Shaping a nanobody against a discoidin domain-containing protein

The target is a discoidin domain-containing protein from a Chitinophagaceae bacterium, and the sequence used here may be just one domain of it.

Target sequence: MSKSSQFLGFSGDDLEATIDLGKILTLNNISLHVFEQTASWIYRPGFASFYTSENGKDFQLLGNVINNESGRHLLYKIEKQANTRYIKIIAKNAGTIADGNPGAGNKAWLFVDEIEVN

The site lies mostly near the start of this chain, where strands and loops present a mix of hydrophobic, polar and acidic residues. The binder is a nanobody, numbered sequentially along its chain rather than by an antibody scheme.

Starting binder: DVQLVESGGGLVQAGGSLGLSCAASGTIGSVIRMGWYRQAPGKQREMVATSFGNGKEEYADSAKGRFTISRDNAKNTVYLQMNSLKPEDTAVYYCNYVDRRSKRKLIFYWGQGTQVTVSS

This is the structural model for those sequences.
């Protein structure tokens, strides 16, 4: 899926995103695109957890992803095949910014660009 | 349960026009983004047009000046007017809603897709 020029921001809160695909589909990967710009107190999530569900109520963990790469546009991607209608992504906000980092003592922002499913 | 249903697709000659609509059935919360995406065979799905809750609109470069997104919030319906259509606009068109249920909880809904075919 293409990126949007608009980010969805979460101040101090974890992201919980549910994607309803409209019907059960076979997926090969799920990606969460995030933005990091520490000068603006925008920090990458500590990890992203990916879940699937056929009914939107009973979710199975598909996996957890960490991204330690440098750069502003970061990808949290899980490559596993699943037959599912619903996807849930939980991205763990950095929380209170640690000493020695821009914005120390304040709540970190978590900025989400796009969620891709293939 | 919420379902998005696209309609208005079909076959049209180059230079023609087509209007798409996407209606949501079921209970929807605070929709912060409604958009149209398309996917041609062998290509990645790409954004075509997006309408944000604050009234801002975005268009892909390929759509600017030819396509217009609009919405009817009372009907939870988003529209795409496509003018001056070209064969390269041939694709399955999908609508997408982003529904914010709380300050941390989002739900993304995708429609089933509607085929648009532009013949030369």
């Amino acid at each position: 899926m293409s990126k949007s020029s608009q980010f969805l921001g979460f101040s101090g809160d974890d992201l919980e995103a549910t994607i309803d695909l409209g019907k059960i589909l076979t997926l090969n990967n799920i990606s969460l695109h995030v933005f990091e710009q520490t000068a603006s107190w925008i920090y990458r999530p500590g990890f992203a957890s990916f879940y699937t569900s056929e009914n939107g109520k009973d979710f199975q963990l598909l996996g957890n992803v960490i991204n330690n790469e440098s750069g502003r546009h970061l990808l949290y991607k899980i490559e596993k095949q699943a037959n599912t209608r619903y996807i849930k992504i939980i991205a763990k906000n950095a929380g209170t910014i640690a000493d020695g980092n821009p914005g120390a003592g304040n709540k970190a922002w978590l900025f989400v660009d796009e969620i891709e499913v293939n | 349960d919420v379902q998005l249903v696209e309609s208005g697709g079909g076959l049209v000659q180059a230079g023609g026009s087509l209007g798409l609509s996407c209606a949501a059935s079921g209970t929807i919360g605070s929709v912060i983004r409604m958009g149209w995406y398309r996917q041609a065979p062998g290509k990645q799905r790409e954004m075509v047009a997006t309408s944000f809750g604050n009234g801002k609109e975005e268009y892909a470069d390929s759509a600017k000046g030819r396509f217009t997104i609009s919405r009817d919030n009372a009907k939870n319906t988003v529209y795409l007017q496509m003018n001056s259509l070209k064969p390269e606009d041939t694709a399955v068109y999908y609508c997408n809603y982003v529904d914010r249920r709380s300050k941390r909880k989002l739900i993304f809904y995708w429609g089933q897709g509607t085929q648009v075919t532009v013949s030369s």

Every structure and binding change described here is a computer prediction, not an observation. Each trial mutates the incumbent, the best binder so far.

With F to D at position 52 and F to L at position 108, would the binder hold the target more firmly? F52, in CDR2, rests on the target's Q6. F108, in CDR3, lies against the target's A17, I19 and I115 and makes backbone hydrogen bonds with T18 and D20. No, the predicted hold is far weaker. The variant cannot be placed reliably, so the cause may lie with either lost ring.

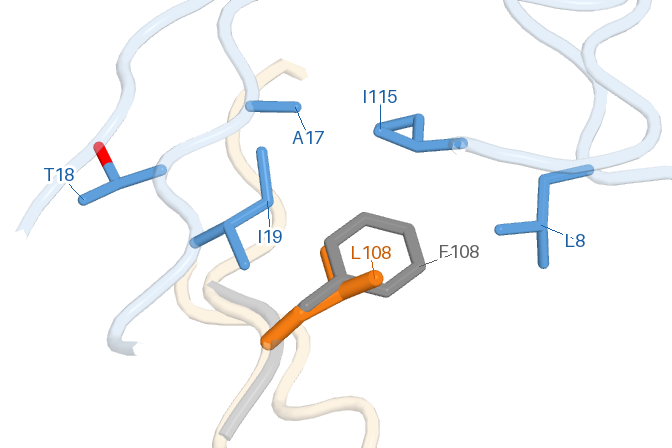
F to L at position 108, laid onto the incumbent's pose near target A17, I19 and I115, with the old side chain gray, the new one orange and target residues blue. In every panel, a dashed line is a polar contact in that particular model; some don't hold up in repeat predictions, and the text doesn't count them.

Would dropping K to L at position 56 and L to E at position 106 from the panel mean missing a better binder? K56, in CDR2, grazes the target's Q6. L106, in CDR3, nestles among the target's L8, F10, L15 and A17, its backbone bonded to E16 and T18. No, predicted binding declines sharply. No dependable pose emerges, but a charge in that greasy patch is a likely problem.

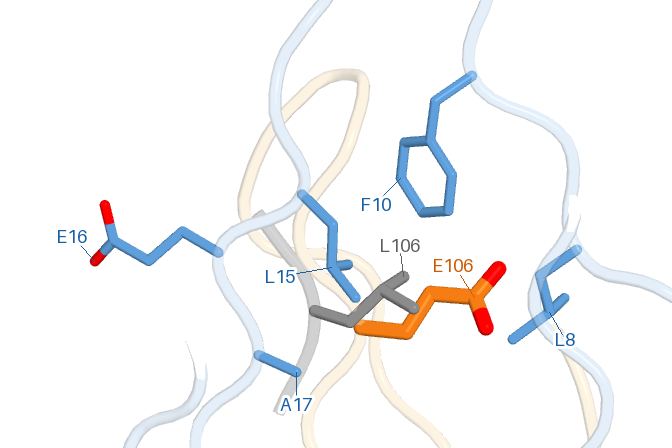
L to E at position 106, laid onto the incumbent's pose near target L8, F10, L15 and A17.

Following F to D at position 52 and F to V at position 108, how does the binder compare with the incumbent? The first ring meets the target's Q6, and the second its A17, I19 and I115. It is predicted to bind worse. Its placement is uncertain, and because the aspartate recurs, leucine and valine cannot be judged on their own.

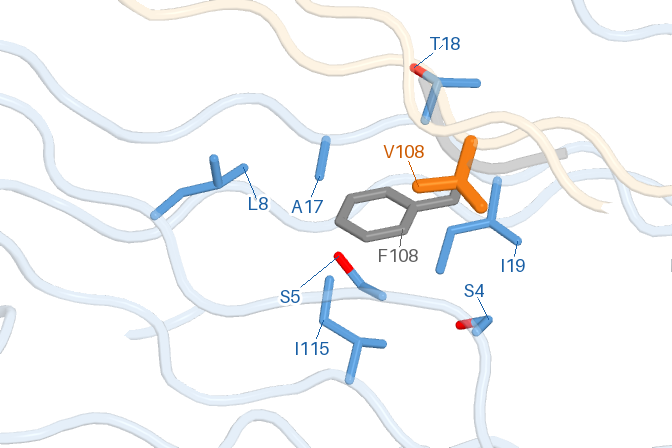
F to V at position 108, with target A17, I19 and I115.

Do R to L at position 104 and Y to R at position 109 hurt or help? Both are in CDR3. R104 touches the target's D14 and forms a salt bridge and a backbone bond with E16, while Y109 leans on the target's D20. They hurt, by prediction. With no trustworthy pose, there is no evidence that the new arginine pairs with D20 or makes up for the old one.

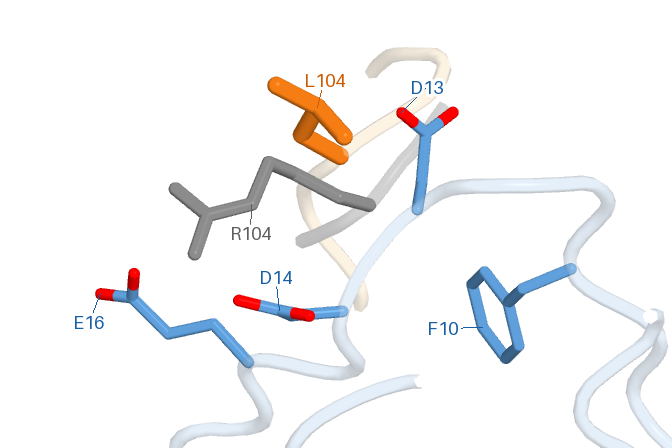
R to L at position 104, with target D13, D14 and E16.

Would F to R at position 52 and L to K at position 106 give a firmer grip? F52 sits against the target's Q6, and L106 covers its hydrophobic patch around L8 and F10. No, the expected grip is much looser. The pose is unresolved, though the result suggests that the patch dislikes either sign of charge.

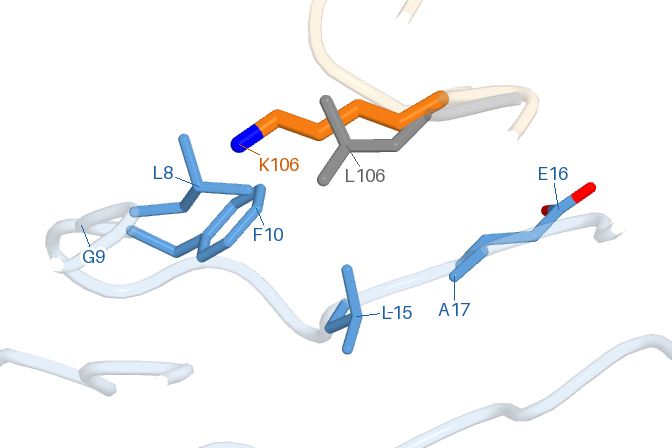
L to K at position 106, laid onto the incumbent's pose near target L8, F10, L15 and A17.

Would skipping K to R at position 56 and R to S at position 104 mean overlooking an improvement? K56 brushes the target's Q6, and R104 engages its D14 and E16. No, predicted binding is about the same. R56 still only skims Q6. S104 gives up the salt bridge but touches the target's D13 and keeps the backbone bond to E16, which may suffice in this setting.

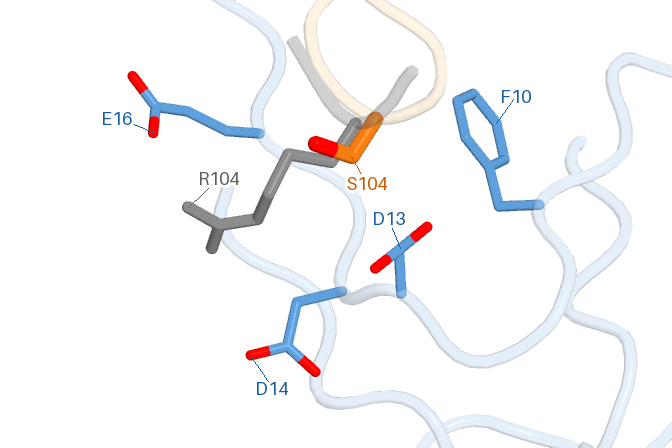
R to S at position 104, with target D13, D14 and E16.

After I to T at position 107 and F to I at position 108, where does the binder stand? I107, in CDR3, rests on the target's T18, and F108 spans its A17, I19 and I115. Predicted binding is far better, and this variant becomes the incumbent, carrying both mutations forward. T107 stays against T18, while I108 keeps the backbone bonds and narrows its packing to I19. The binder's I32, in CDR1, now reaches the target's L8, although L106 loses the target's F10 and L15. Threonine and isoleucine both branch at the beta carbon and favor extended backbones, so they may suit pairing with the target's strand. Neither can claim the gain alone.

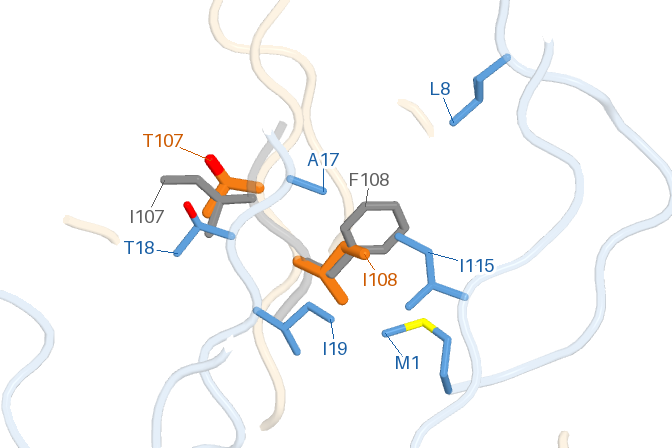
I to T at position 107 and F to I at position 108, with target A17, T18, I19 and I115.

Are F to D at position 52 and K to H at position 105 a help or a hindrance? F52 contacts the target's Q6, and K105, in CDR3, lies along its E16. They are a hindrance to computed binding. H105 keeps its contact and adds a hydrogen bond to E16, whereas D52 has no lasting contact. The loss of the ring against Q6 is the likelier cost.

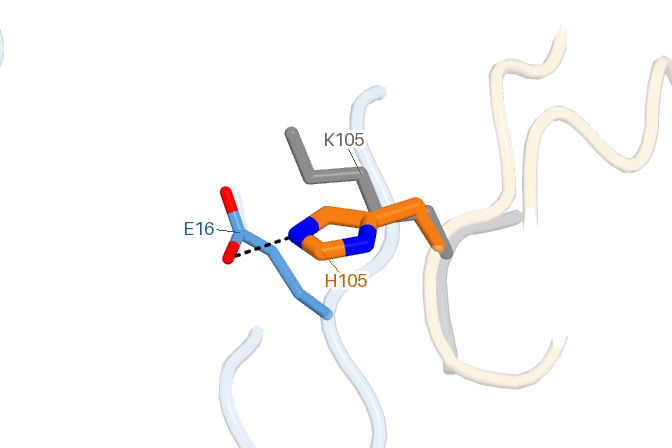
K to H at position 105, with target E16.

Given E to P at position 58 and K to F at position 103, would the binder cling more tightly? E58, in CDR2, hydrogen-bonds to the target's S5, and K103, in CDR3, forms a salt bridge with its D13. No, it is modelled to cling about as tightly as before. P58 loses touch with the target, and F103 settles against the target's G12. New salt bridges, from binder R33 to target E114 and binder K105 to target E16, may offset the losses.

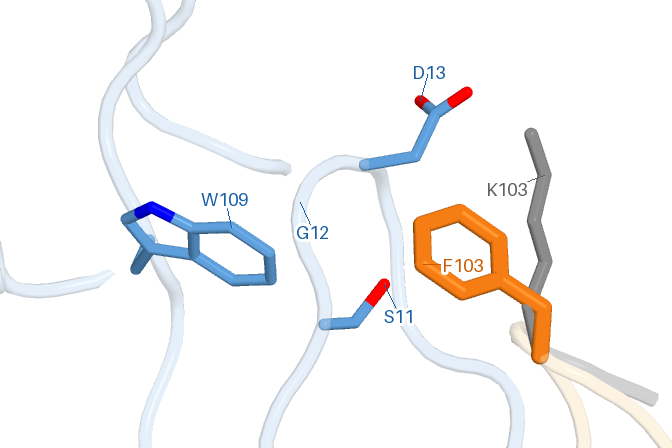
K to F at position 103, with target S11, G12, D13 and W109.

Would setting aside L to A at position 106 and I to H at position 108 cost us a better binder? L106 touches the target's L8 and A17, and I108 its I19. No, predicted binding falls steeply. The model finds no convincing arrangement. Shrinking one hydrophobic side chain and making the other polar probably leaves too little to cover this surface.

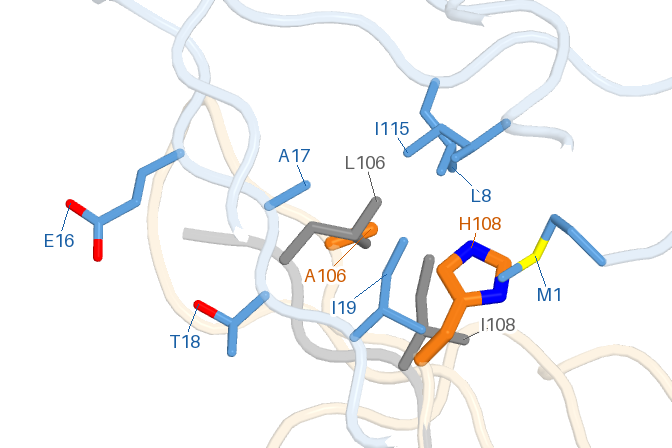
L to A at position 106 and I to H at position 108, laid onto the incumbent's pose near target L8, A17 and I19.

How does the binder fare with K to S at position 103 and I to F at position 108? K103 pairs with the target's D13, and I108 sits on its I19. It is predicted to bind far worse than the incumbent. S103 hydrogen-bonds to D13, F108 reaches the target's I115 as well as I19, and binder L106 regains the target's F10 and L15. These added contacts do not explain the drop. Since position 103 has already given up its charge without a net loss, the returning ring is the stronger suspect.

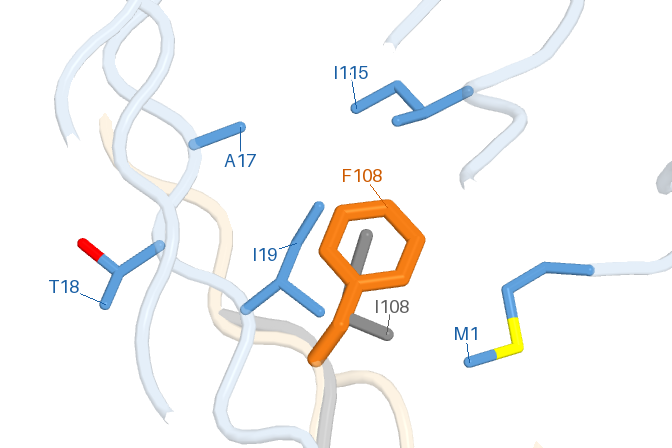
I to F at position 108, with target A17, I19 and I115.

Is binding hurt or helped by T to A at position 107 and I to V at position 108? T107 lies against the target's T18, and I108 against its I19. It is badly hurt in the prediction. V108 retains I19 and the backbone bonds, but A107 hardly reaches T18. The binder shifts, and its K103 no longer rests against the target's D13. Trimming two neighbors may loosen the fit, so beta branching at 108 is apparently not enough.

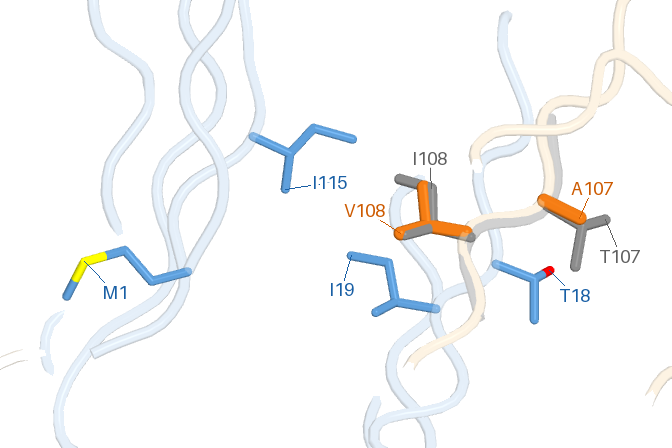
T to A at position 107 and I to V at position 108, with target T18 and I19.

Would E to L at position 58 and L to Y at position 106 strengthen the hold? E58 bonds to the target's S5, and L106 meets its L8 and A17. No, the predicted hold is about unchanged. L58 makes no persistent contact, while Y106 lies against the target's F7, G9 and L15 and hydrogen-bonds to the backbone of F10. The binder repositions, losing contacts made by its I32, F52 and R100. The ring seems to be accommodated by trading one set of contacts for another.

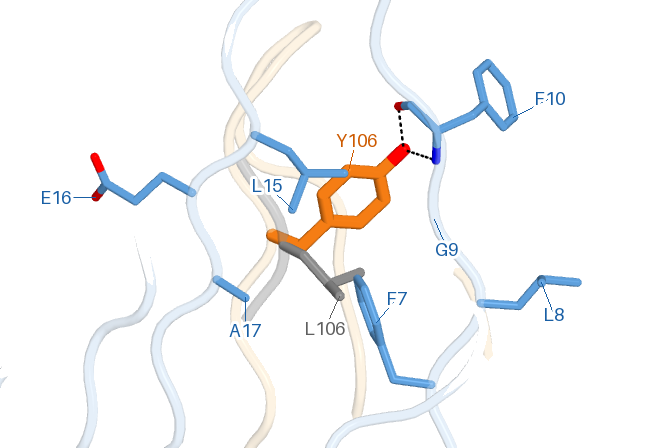
L to Y at position 106, with target F7, G9, F10 and L15.

If F to L at position 52 and I to Y at position 108 were left out, would a better binder be missed? F52 leans on the target's Q6, and I108 on its I19. No, computed binding declines. L52 preserves the Q6 contact, and Y108 touches the target's I19 and I115. The contacts offer no clear cause, but once more a ring at 108 accompanies a poorer result than isoleucine.

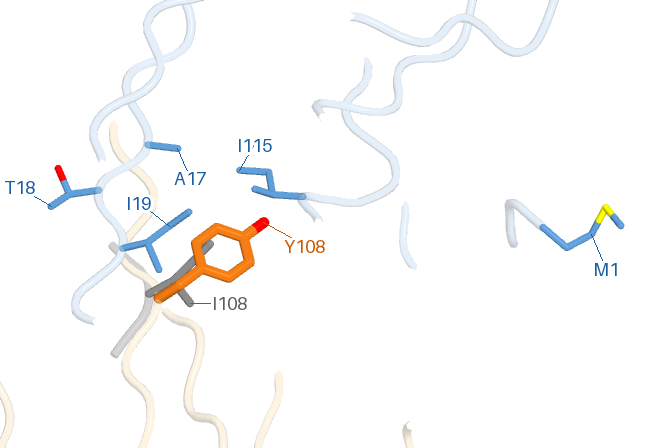
I to Y at position 108, with target A17, I19 and I115.

Following K to H at position 105 and L to V at position 106, how does binding compare? K105 runs alongside the target's E16, and L106 contacts its L8 and A17. Predicted binding is better, and both mutations pass into the new incumbent. H105 hydrogen-bonds to E16, and V106 sits against the target's L8 and F10 with its backbone bonds intact. Binder R104 gains a salt bridge to the target's D14 as K103 loses its bridge to D13. Valine may combine hydrophobic cover with a preference for strands, though its share cannot be separated from histidine's.

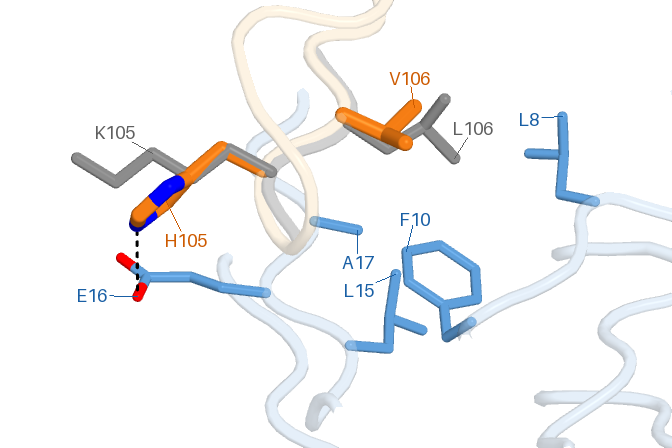
K to H at position 105 and L to V at position 106, with target L8, F10 and E16.

Do K to P at position 103 and R to S at position 104 work for or against binding? K103 touches the target's D13, and R104 now bridges to both its D14 and E16. They are predicted to work against it. P103 only grazes the target's F10 and D13, S104 keeps the backbone bond but neither salt bridge, and binder H105 moves its hydrogen bond from target E16 to T18. The arginine may matter more now that it serves both acids.

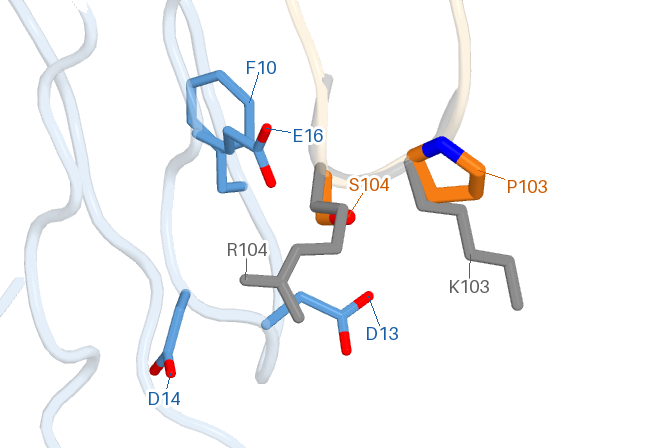
K to P at position 103 and R to S at position 104, with target F10, D13, D14 and E16.

With G to K at position 53 and R to S at position 104, would the target be held more securely? G53, in CDR2, has no regular contact, while R104 pairs with the target's D14 and E16. No, less securely, according to the model. K53 also stays clear of the target, and S104 touches the target's D13 without replacing the salt bridges. Their loss is the likely cause, although replacing a glycine could also strain CDR2.

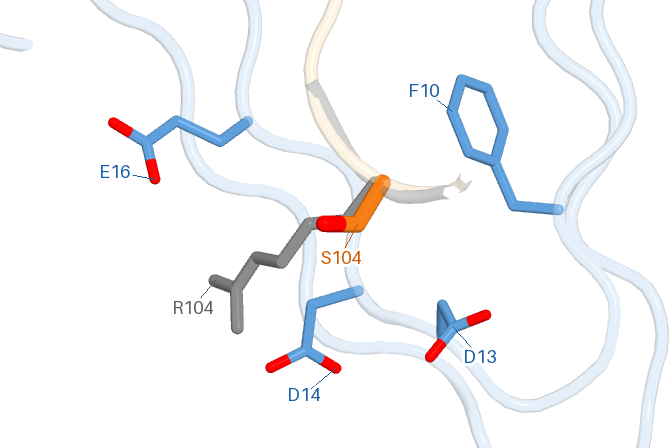
R to S at position 104, with target D13, D14 and E16.

Would passing over R to P at position 101 and K to P at position 103 forfeit a better binder? R101, in CDR3, makes no consistent contact, and K103 rests on the target's D13. No, expected binding is about the same, so the incumbent stays. P101 remains off the interface, P103 skims the target's F10 and D13, and binder R104 picks up contact with D13. This tolerance suggests that serine was the costly half of the earlier pairing of P103 with S104.

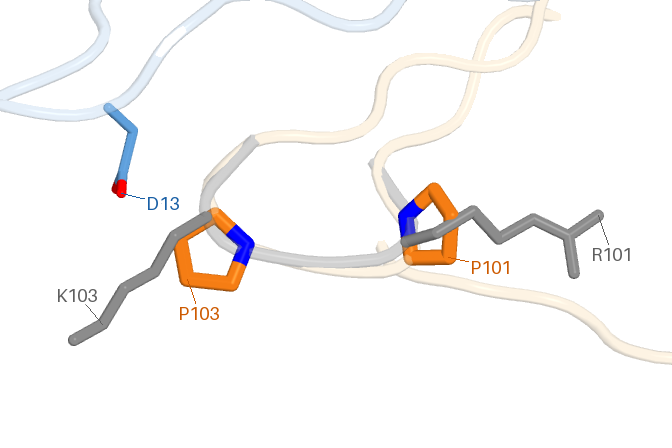
R to P at position 101 and K to P at position 103, with target D13.

After R to N at position 33 and R to T at position 104, how does the binder measure up? R33, in CDR1, brushes the target's S4, and R104 bridges to its D14 and E16. It is predicted to bind far worse. N33 hydrogen-bonds to the backbone of the target's Q6, but T104 forms no salt bridges. The binder's I32, E58 and R100 also lose interactions with the target's L8, S5 and G9, respectively, so the damage probably extends beyond the missing charge pairs.

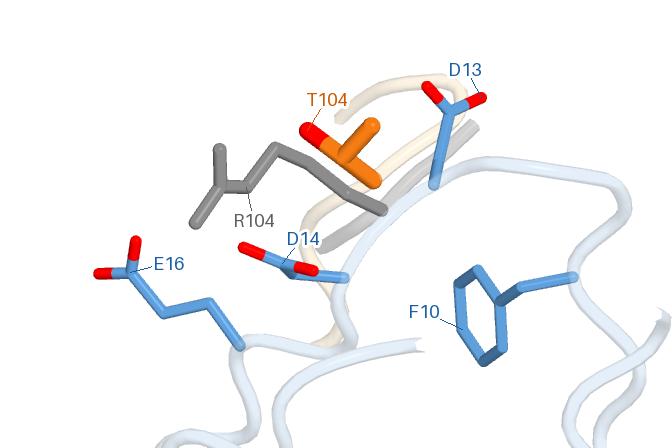
R to T at position 104, with target D13, D14 and E16.

The best design overall carries K to H at position 105, L to V at position 106, I to T at position 107 and F to I at position 108. It is predicted to bind far better than the starting nanobody, and its interface is modelled with confidence.

Final binder: DVQLVESGGGLVQAGGSLGLSCAASGTIGSVIRMGWYRQAPGKQREMVATSFGNGKEEYADSAKGRFTISRDNAKNTVYLQMNSLKPEDTAVYYCNYVDRRSKRHVTIYWGQGTQVTVSS

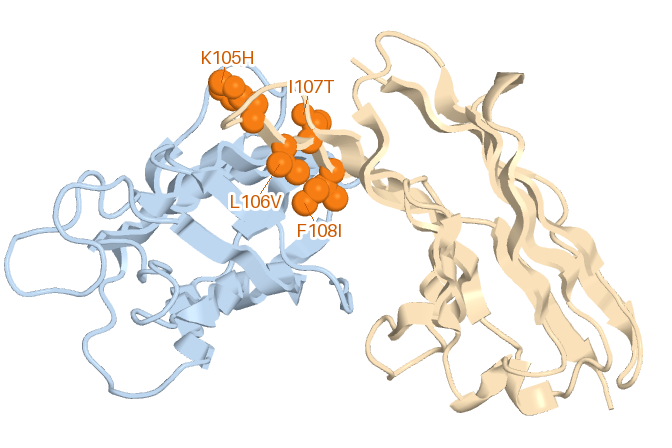
The final complex, with the target pale blue, the binder pale orange and the side chains that differ from the start as orange spheres.

For this target, the predictions favor a binder that pairs like an extra strand, with backbone bonds from its positions 104, 106, 108 and 110 to the target's E16, T18 and D20. Along that strand they favor a hydrophobic side chain at 106, such as valine against the target's L8 and F10, and isoleucine at 108 against its I19, with threonine between them. Facing the target's acidic D14 and E16, they favor arginine at 104 and a hydrogen-bonding histidine at 105. Support comes from binder F52 against target Q6, and from binder I32 and R100 against target L8 to F10, while binder positions 58, 101 and 103 appear more forgiving.

The predictions weigh against charge or alanine at 106, rings at 108, trimming 107 and 108 together, aspartate at 52, and removing the arginine at 104 once it bridges both acids. All these mutations come in pairs, so each single-position preference remains an inference.